Reading an Interface One Substitution at a Time: A Minibinder for a DUF3224 Domain

The target is a DUF3224 domain-containing protein from Pseudomonadota.

Target sequence: MSDKKPLVATGEFLVTLSAPEAVLHEGAPTSGRHTLSKTYQGGLQGRASGEMLSAGQPQNGQASYVAIESFTGSLGGQTGGFSLAHFGEMDNGSEILKVNIVPGSGDGELTGIRGHLQIRRDAGKHFYTLTYWII
Starting binder sequence: SRNTPEEAREIAEELAREIRERLGEDEVEYEIPLASGGYKELIVDRKGVKDMPYEKLLYLLMLAVLFADRI

Here is the predicted structure of the unmutated complex.
Amino acid sequence: MSDKKPLVATGEFLVTLSAPEAVLHEGAPTSGRHTLSKTYQGGLQGRASGEMLSAGQPQNGQASYVAIESFTGSLGGQTGGFSLAHFGEMDNGSEILKVNIVPGSGDGELTGIRGHLQIRRDAGKHFYTLTYWII
Amino acid sequence: SRNTPEEAREIAEELAREIRERLGEDEVEYEIPLASGGYKELIVDRKGVKDMPYEKLLYLLMLAVLFADRI
């Protein structure tokens, strides 16, 4: 690897969540499950599908979610796929959101991809910035 | 910006009412309004939720509403 600069892709996405499903745990709090479907446009062009699990006390602003989504399509003219792992959390106004490329998940021309994704909302639209490199 | 817990509850209550009033078995598209404006799409297969207790449905919808801006 002689190239140390990360590459950057930007664009928009649309996301659809499925019907909620309760995940029951004997003697423990119920978790929520949703499937998700995304369409990415811009530097990423393609579709993703995945799963979200969540739990907490949402009435009090205390909750976390995790998700895995898997993308297929193109990135900067390279065809292939990869997965993203999400961790999101709210606790009385504190917020965490991490979205990372799952190491080893790249395939096709994206084999070896690493990186992370930031999500920004503006005027009702979802924008992303993918910072990535290929090893 | 994001929905407050109170706003998330109000949104989830409206979604729950709409879902429970749905006729038929087809998937139905609902909108989760976002504090920043706009909405995020929620598709509900009524078969999966028709026998779900209201409080459980409300809880799950509140989780979805709280995280709608992030996912």

Structures and outcomes alike are computed, not measured: models generated each interface, and scoring those interfaces predicted the effect on binding.

Trial 1. The working design, meaning the best so far, is at first the starting binder. Two substitutions in its second helix are made together: L66V and A68F. Leu66 rests against the target's Pro58 and Met90, while Ala68 only just reaches the target's His126. What do a smaller side chain and a much larger one do together? Prediction: binding is essentially unchanged, so the working design stays as it is. Val66 keeps both of its neighbors, and Phe68 spreads over the target's Val15, Arg121 and His126. Binder Pro5, however, loses its contacts with the target's Asn60 and Gly61, which may offset the gain.

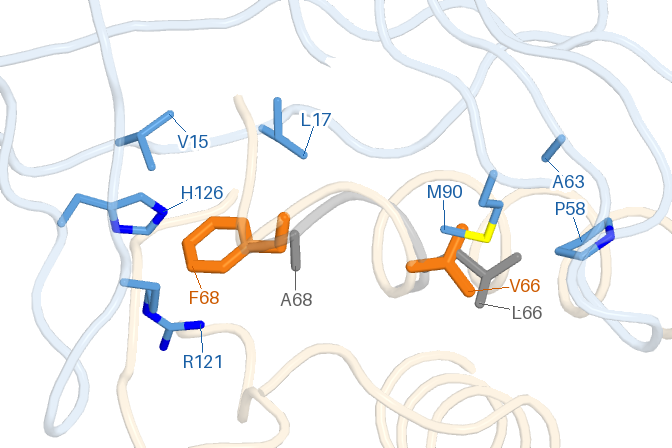
Close-up of L66V and A68F, with old side chains gray, new ones orange and the target's residues blue, including Val15, Pro58, Met90, Arg121 and His126. The close-ups each come from a single predicted structure, whose polar contacts are dashed; the discussion ignores those that don't recur across predictions.

Trial 2. V49L changes a loop residue of the binder. Val49 sits loosely beside the target's Ala19 and Pro20. Does one more carbon help it hold on? Prediction: there is no real change in computed binding, and the substitution is not kept. Leu49 lies just as loosely beside the same two residues, so the added size probably finds nothing new to cover.

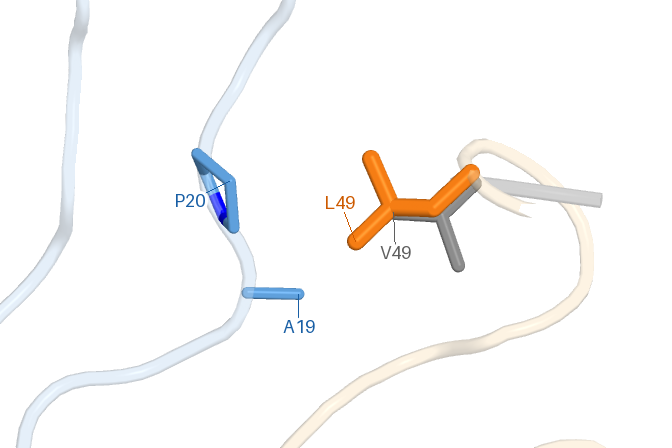
Close-up of V49L near the target's Ala19 and Pro20.

Trial 3. K40R and F67V are combined. On the binder's second strand, Lys40 lies along the target's Val15 and His126 and hydrogen-bonds to His126. On the second helix, Phe67 covers the target's Ala63, Ser64, Tyr65 and Met90. Can the pair replace them? Prediction: the effect is about neutral, and the working design stands. Arg40 repeats every contact of Lys40. Val67 keeps the target's Tyr65 and gains Met52, but loses the other three. The like-for-like swap at 40 probably matters little; the pairing leaves the cost of losing the aromatic ring unclear.

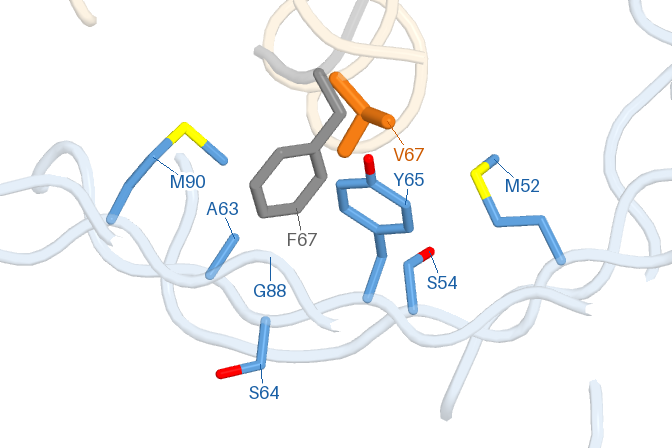
Close-up of F67V near target residues including Met52, Ala63, Ser64, Tyr65 and Met90.

Trial 4. R2Q and L60M are made together. Arg2, in the loop at the binder's start, forms a salt bridge with the target's Glu95. Leu60, on the second helix, nestles against the target's Pro20 and Ala22. Does losing the charge matter? Prediction: computed binding neither rises nor falls appreciably, and neither substitution is carried forward. Gln2 still hydrogen-bonds to the target's Glu95, and Met60 trades Pro20 for Glu21 while keeping Ala22. Binder Arg70 also pairs with Glu95, which may be why the charge at position 2 can be spared.

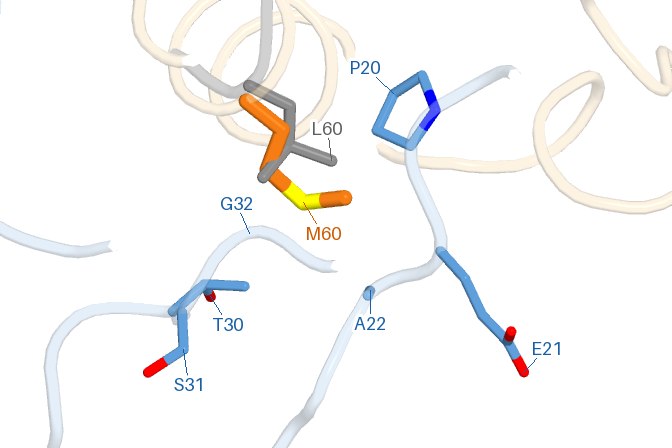
Close-up of L60M near target residues including Pro20, Glu21 and Ala22.

Trial 5. L34K and D69Y both face the target's Arg121. Leu34, on the binder's first strand, lies against it; Asp69, in the loop after the second helix, forms a salt bridge with it. What follows when one residue gains a positive charge and the other loses a negative one? Prediction: the combination is computed to be unfavorable, and the working design is retained. Lys34 finds no lasting partner on the target, Tyr69 touches Arg121 without a salt bridge, and the binder's modelled placement moves. Charge is the likely reason, though the two substitutions cannot be separated.

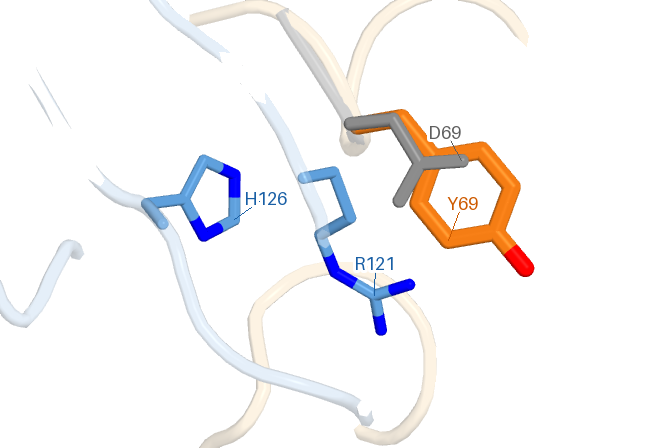
Close-up of D69Y near the target's Arg121 and His126.

Trial 6. R2N is tried alone. As before, Arg2 is in a salt bridge with the target's Glu95. Is a short, neutral, polar side chain enough here? Prediction: binding is about as strong as before, so Arg2 remains. Asn2 hydrogen-bonds to the target's Glu95. Elsewhere, binder Asp69 exchanges its salt bridge with Arg121 for a backbone hydrogen bond to that residue. Binder Arg70 still pairs with Glu95, which again may cover for the missing charge.

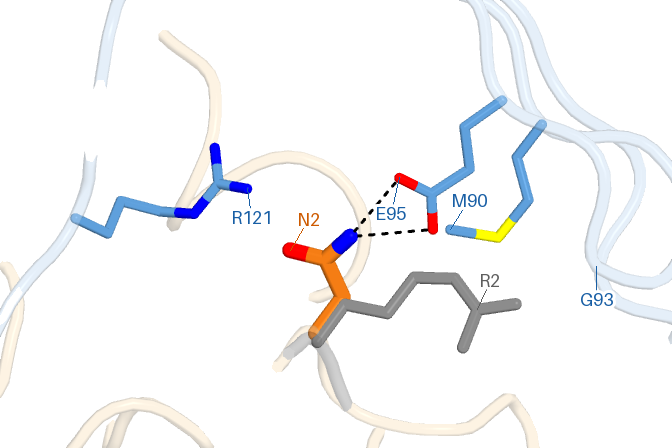
Close-up of R2N near the target's Met90, Gly93, Glu95 and Arg121.

Trial 7. I43V and M62V trim two nonpolar side chains. Ile43, on the binder's second strand, touches the target's Thr16 and shares backbone hydrogen bonds with Leu17 and Ala19. Met62, on the second helix, reaches the target's Pro58 and Gln59. Is the lost bulk missed? Prediction: the computed effect is close to nil, and both originals stay. Val43 drops Thr16 but keeps both backbone pairings, while Val62 keeps Pro58 and drops Gln59. The surviving backbone bonds probably help to hold the strand in place.

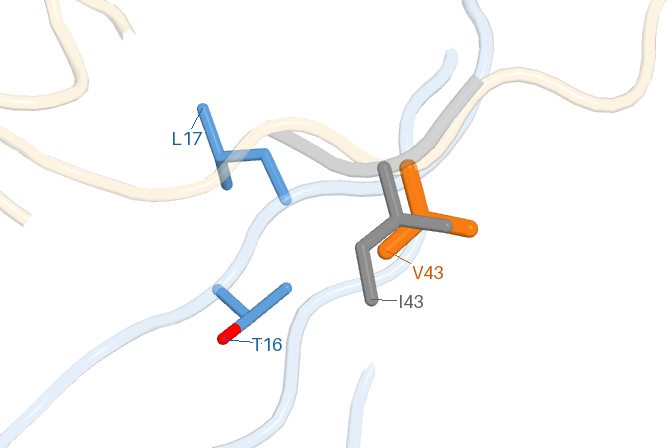
Close-up of I43V near the target's Thr16 and Leu17.

Trial 8. L34D and I43H are introduced together. Leu34 lies against the target's Arg121; Ile43 touches Thr16 and pairs through its backbone with Leu17 and Ala19. Does an acid facing Arg121 pay off? Prediction: little changes in predicted binding, and the working design is still the starting binder. Asp34 does form a salt bridge with the target's Arg121, and His43 keeps the backbone pairing. Binder Lys40, though, loses its contacts with Val15 and its hydrogen bond to His126, a possible reason the new salt bridge brings no net benefit.

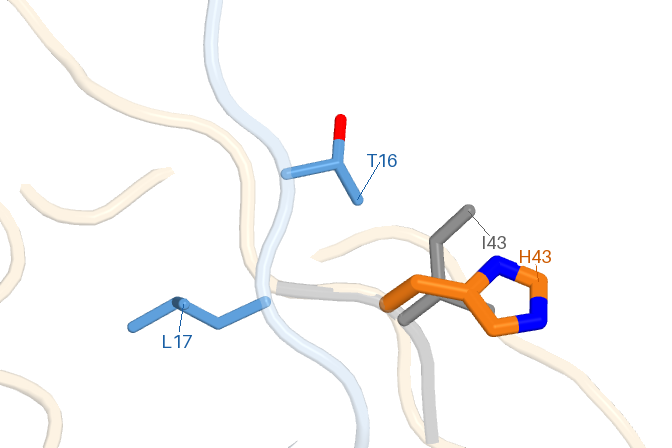
Close-up of I43H near the target's Thr16 and Leu17.

Trial 9. K40V replaces the charged Lys40 on the second strand, which lies along the target's Val15 and His126 and hydrogen-bonds to His126. Is a small nonpolar side chain worth the lost hydrogen bond? Prediction: binding is far stronger, and K40V joins the working design. Val40 rests against the target's Val15 and Leu17 and leaves His126. A nonpolar side chain likely suits these nonpolar neighbors better than a charged one does.

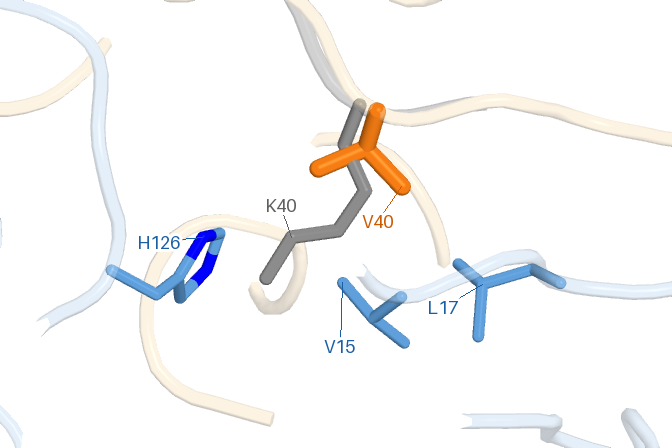
Close-up of K40V near the target's Val15, Leu17 and His126.

Trial 10. L42K is made in the design carrying Val40. Leu42, two residues along the same strand, sits against the target's Leu17. How does a long, charged side chain fare there? Prediction: computed binding goes down by a large margin, and Leu42 stays. Lys42 has no lasting contact with the target, and the whole modelled placement moves. Binder Lys50 gains a salt bridge with Glu21, but Arg2 loses its own with Glu95. Placing a charge where a nonpolar contact had been is the probable cause.

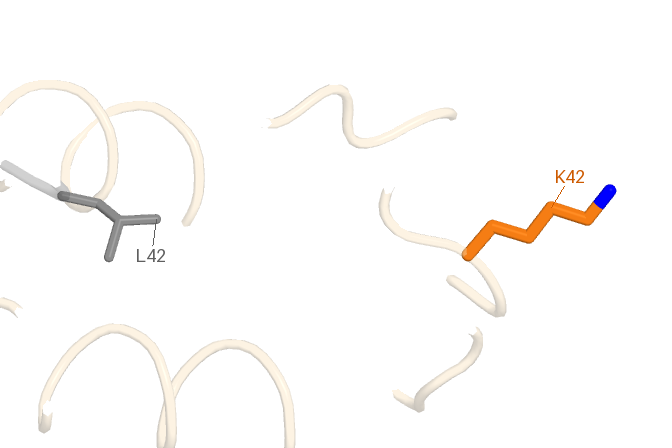
Close-up of L42K with the old binder laid onto the new pose; no target residue is close enough to be drawn.

Trial 11. R2S and E41T are paired. Arg2 forms its salt bridge with the target's Glu95; Glu41, on the second strand, hydrogen-bonds to Thr16 and shares a backbone hydrogen bond with Leu17. Can both charges go at once? Prediction: the effect is roughly zero, and neither is adopted. Ser2 hardly reaches Glu95, while Thr41 still touches Thr16 and keeps its backbone bond to Leu17. That shared backbone bond may matter more than the side chain at 41.

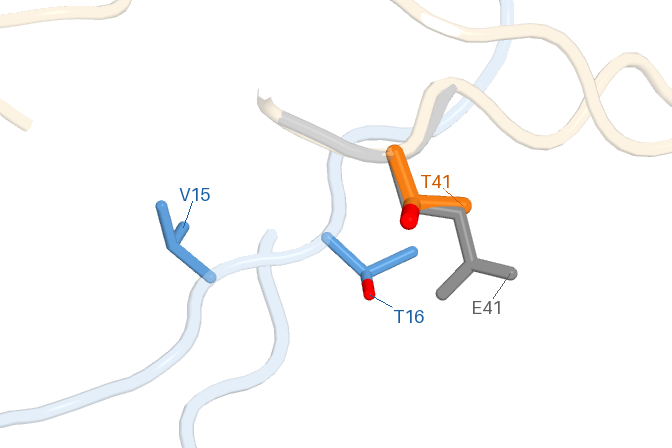
Close-up of E41T near the target's Val15 and Thr16.

Trial 12. K56M alters the second helix of the binder. Lys56 hovers near the target's Ala22, Leu24 and Thr30 without settling on any of them. Would an uncharged side chain of similar length do more? Prediction: the substitution is computed to be favorable, and Met56 joins Val40 in the working design. Met56 now rests against the target's Ala22 and Thr30, and neighboring Leu60 also reaches Glu21. A flexible nonpolar chain probably gains more from this surface than a charged one.

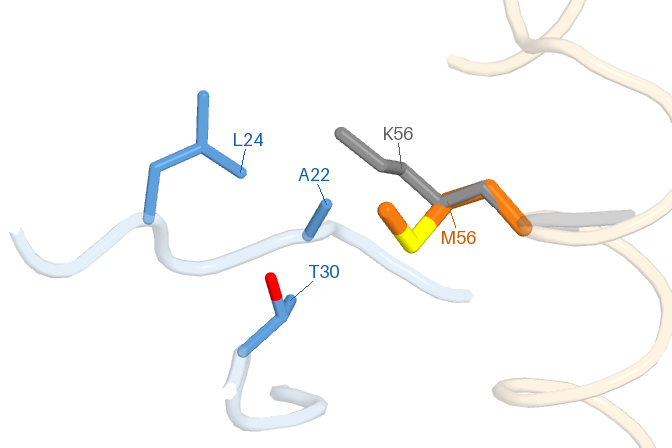
Close-up of K56M near the target's Ala22, Leu24 and Thr30.

Trial 13. E41R reverses the charge at position 41, where Glu41 hydrogen-bonds to the target's Thr16 and pairs through its backbone with Leu17. Does the sign of the charge matter? Prediction: predicted binding barely moves, and Glu41 remains. Arg41 loses the side-chain hydrogen bond but keeps its contact with Thr16 and its backbone bond to Leu17, which again may be what counts.

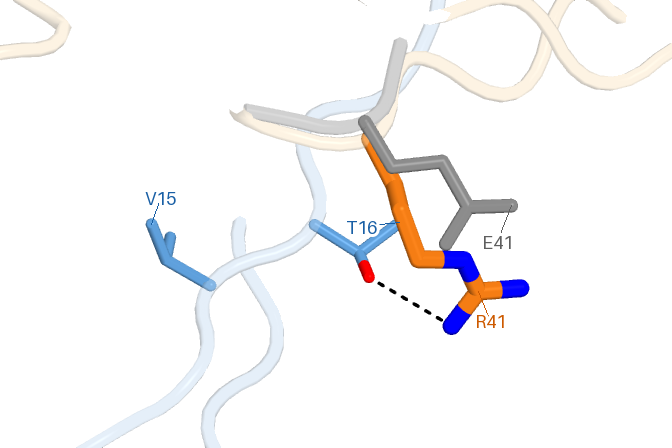
Close-up of E41R near the target's Val15 and Thr16.

Trial 14. L34T and G48N are made together. Leu34 lies against the target's Arg121; Gly48, in a loop, only grazes Pro20. What might two small polar side chains add? Prediction: the effect is positive, and both substitutions enter the working design beside Val40 and Met56. Thr34 touches the target's Arg121 and hydrogen-bonds to it, and Asn48 rests against Glu21. Binder Ser36 also gains a hydrogen bond to the backbone of Gly124. Added polar contacts are a likely reason, but the credit cannot be divided between the two.

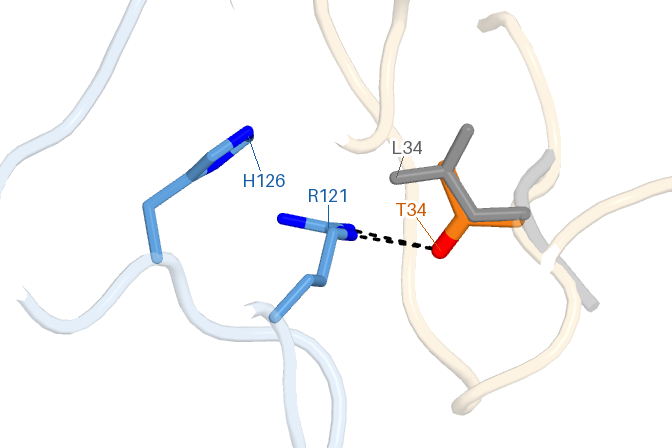
Close-up of L34T near the target's Arg121 and His126.

Trial 15. A64L enlarges a residue on the second helix. Ala64 sits against the target's His34. Is there room for more? Prediction: binding is weaker, and Ala64 stays. Leu64 keeps His34 and adds the target's Met52, yet binder Val44 and Val49 both lose Pro20, and the backbone pairing with Ala19 passes from binder Asp45 to Ile43. The extra bulk probably pushes neighboring parts of the binder out of place.

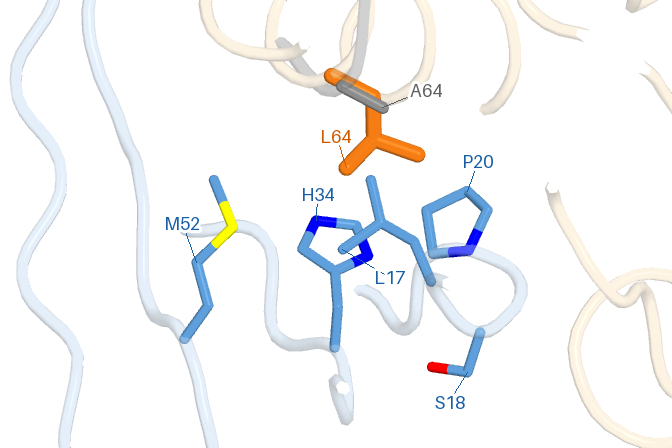
Close-up of A64L near the target's Leu17, Ser18, Pro20, His34 and Met52.

Trial 16. E41P places a proline on the second strand, where Glu41 hydrogen-bonds to the target's Thr16 and pairs through its backbone with Leu17. Does the strand tolerate it? Prediction: computed binding holds level, and Glu41 is kept. Pro41 still touches Thr16, and the modelled backbone bond to Leu17 survives, which fits the small effect.

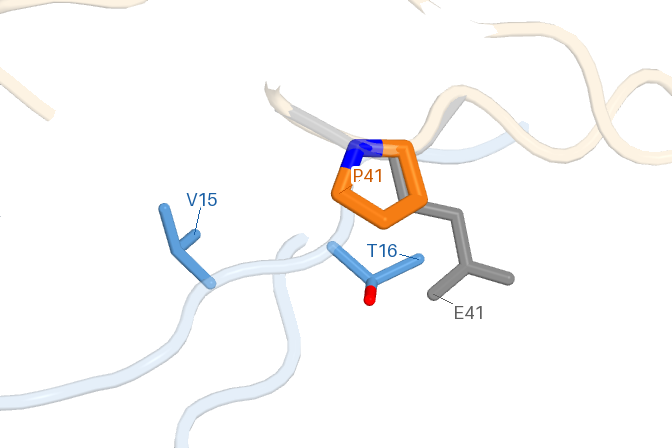
Close-up of E41P near the target's Val15 and Thr16.

The best design overall is the one formed in Trial 14: the starting binder with L34T, K40V, G48N and K56M. Its predicted binding is far stronger than that of the starting binder.

Final binder sequence: SRNTPEEAREIAEELAREIRERLGEDEVEYEIPTASGGYVELIVDRKNVKDMPYEMLLYLLMLAVLFADRI

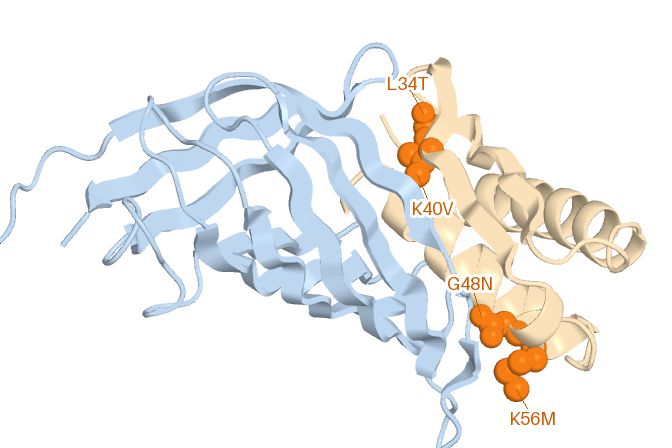
The whole final complex, target pale blue and binder pale orange, with the side chains that differ from the start shown as orange spheres.

The predictions favor a binder that meets this target with nonpolar side chains along its second strand and second helix. Position 40 does best with a small nonpolar residue against the target's Val15 and Leu17, and position 42 should keep its leucine: a lysine there is strongly unfavorable. At position 56, methionine suits Ala22 and Thr30 better than lysine does. Position 64 should stay small, since added bulk weakens predicted binding even while gaining a contact.

Near the target's Arg121, the predictions favor threonine at 34, though it was tested only together with Asn48. Lysine at 34 is best avoided, with the caution that it was tested only alongside the loss of Asp69. An acid at 34 can form a salt bridge yet showed no net gain in its pair.

Some positions are forgiving. Position 2 accepts several polar residues, perhaps because Arg70 also pairs with the target's Glu95, and position 41 accepts very different side chains while its backbone bond to Leu17 persists. A new contact, then, is not enough by itself; it has to suit its neighbors and leave the rest of the interface in place.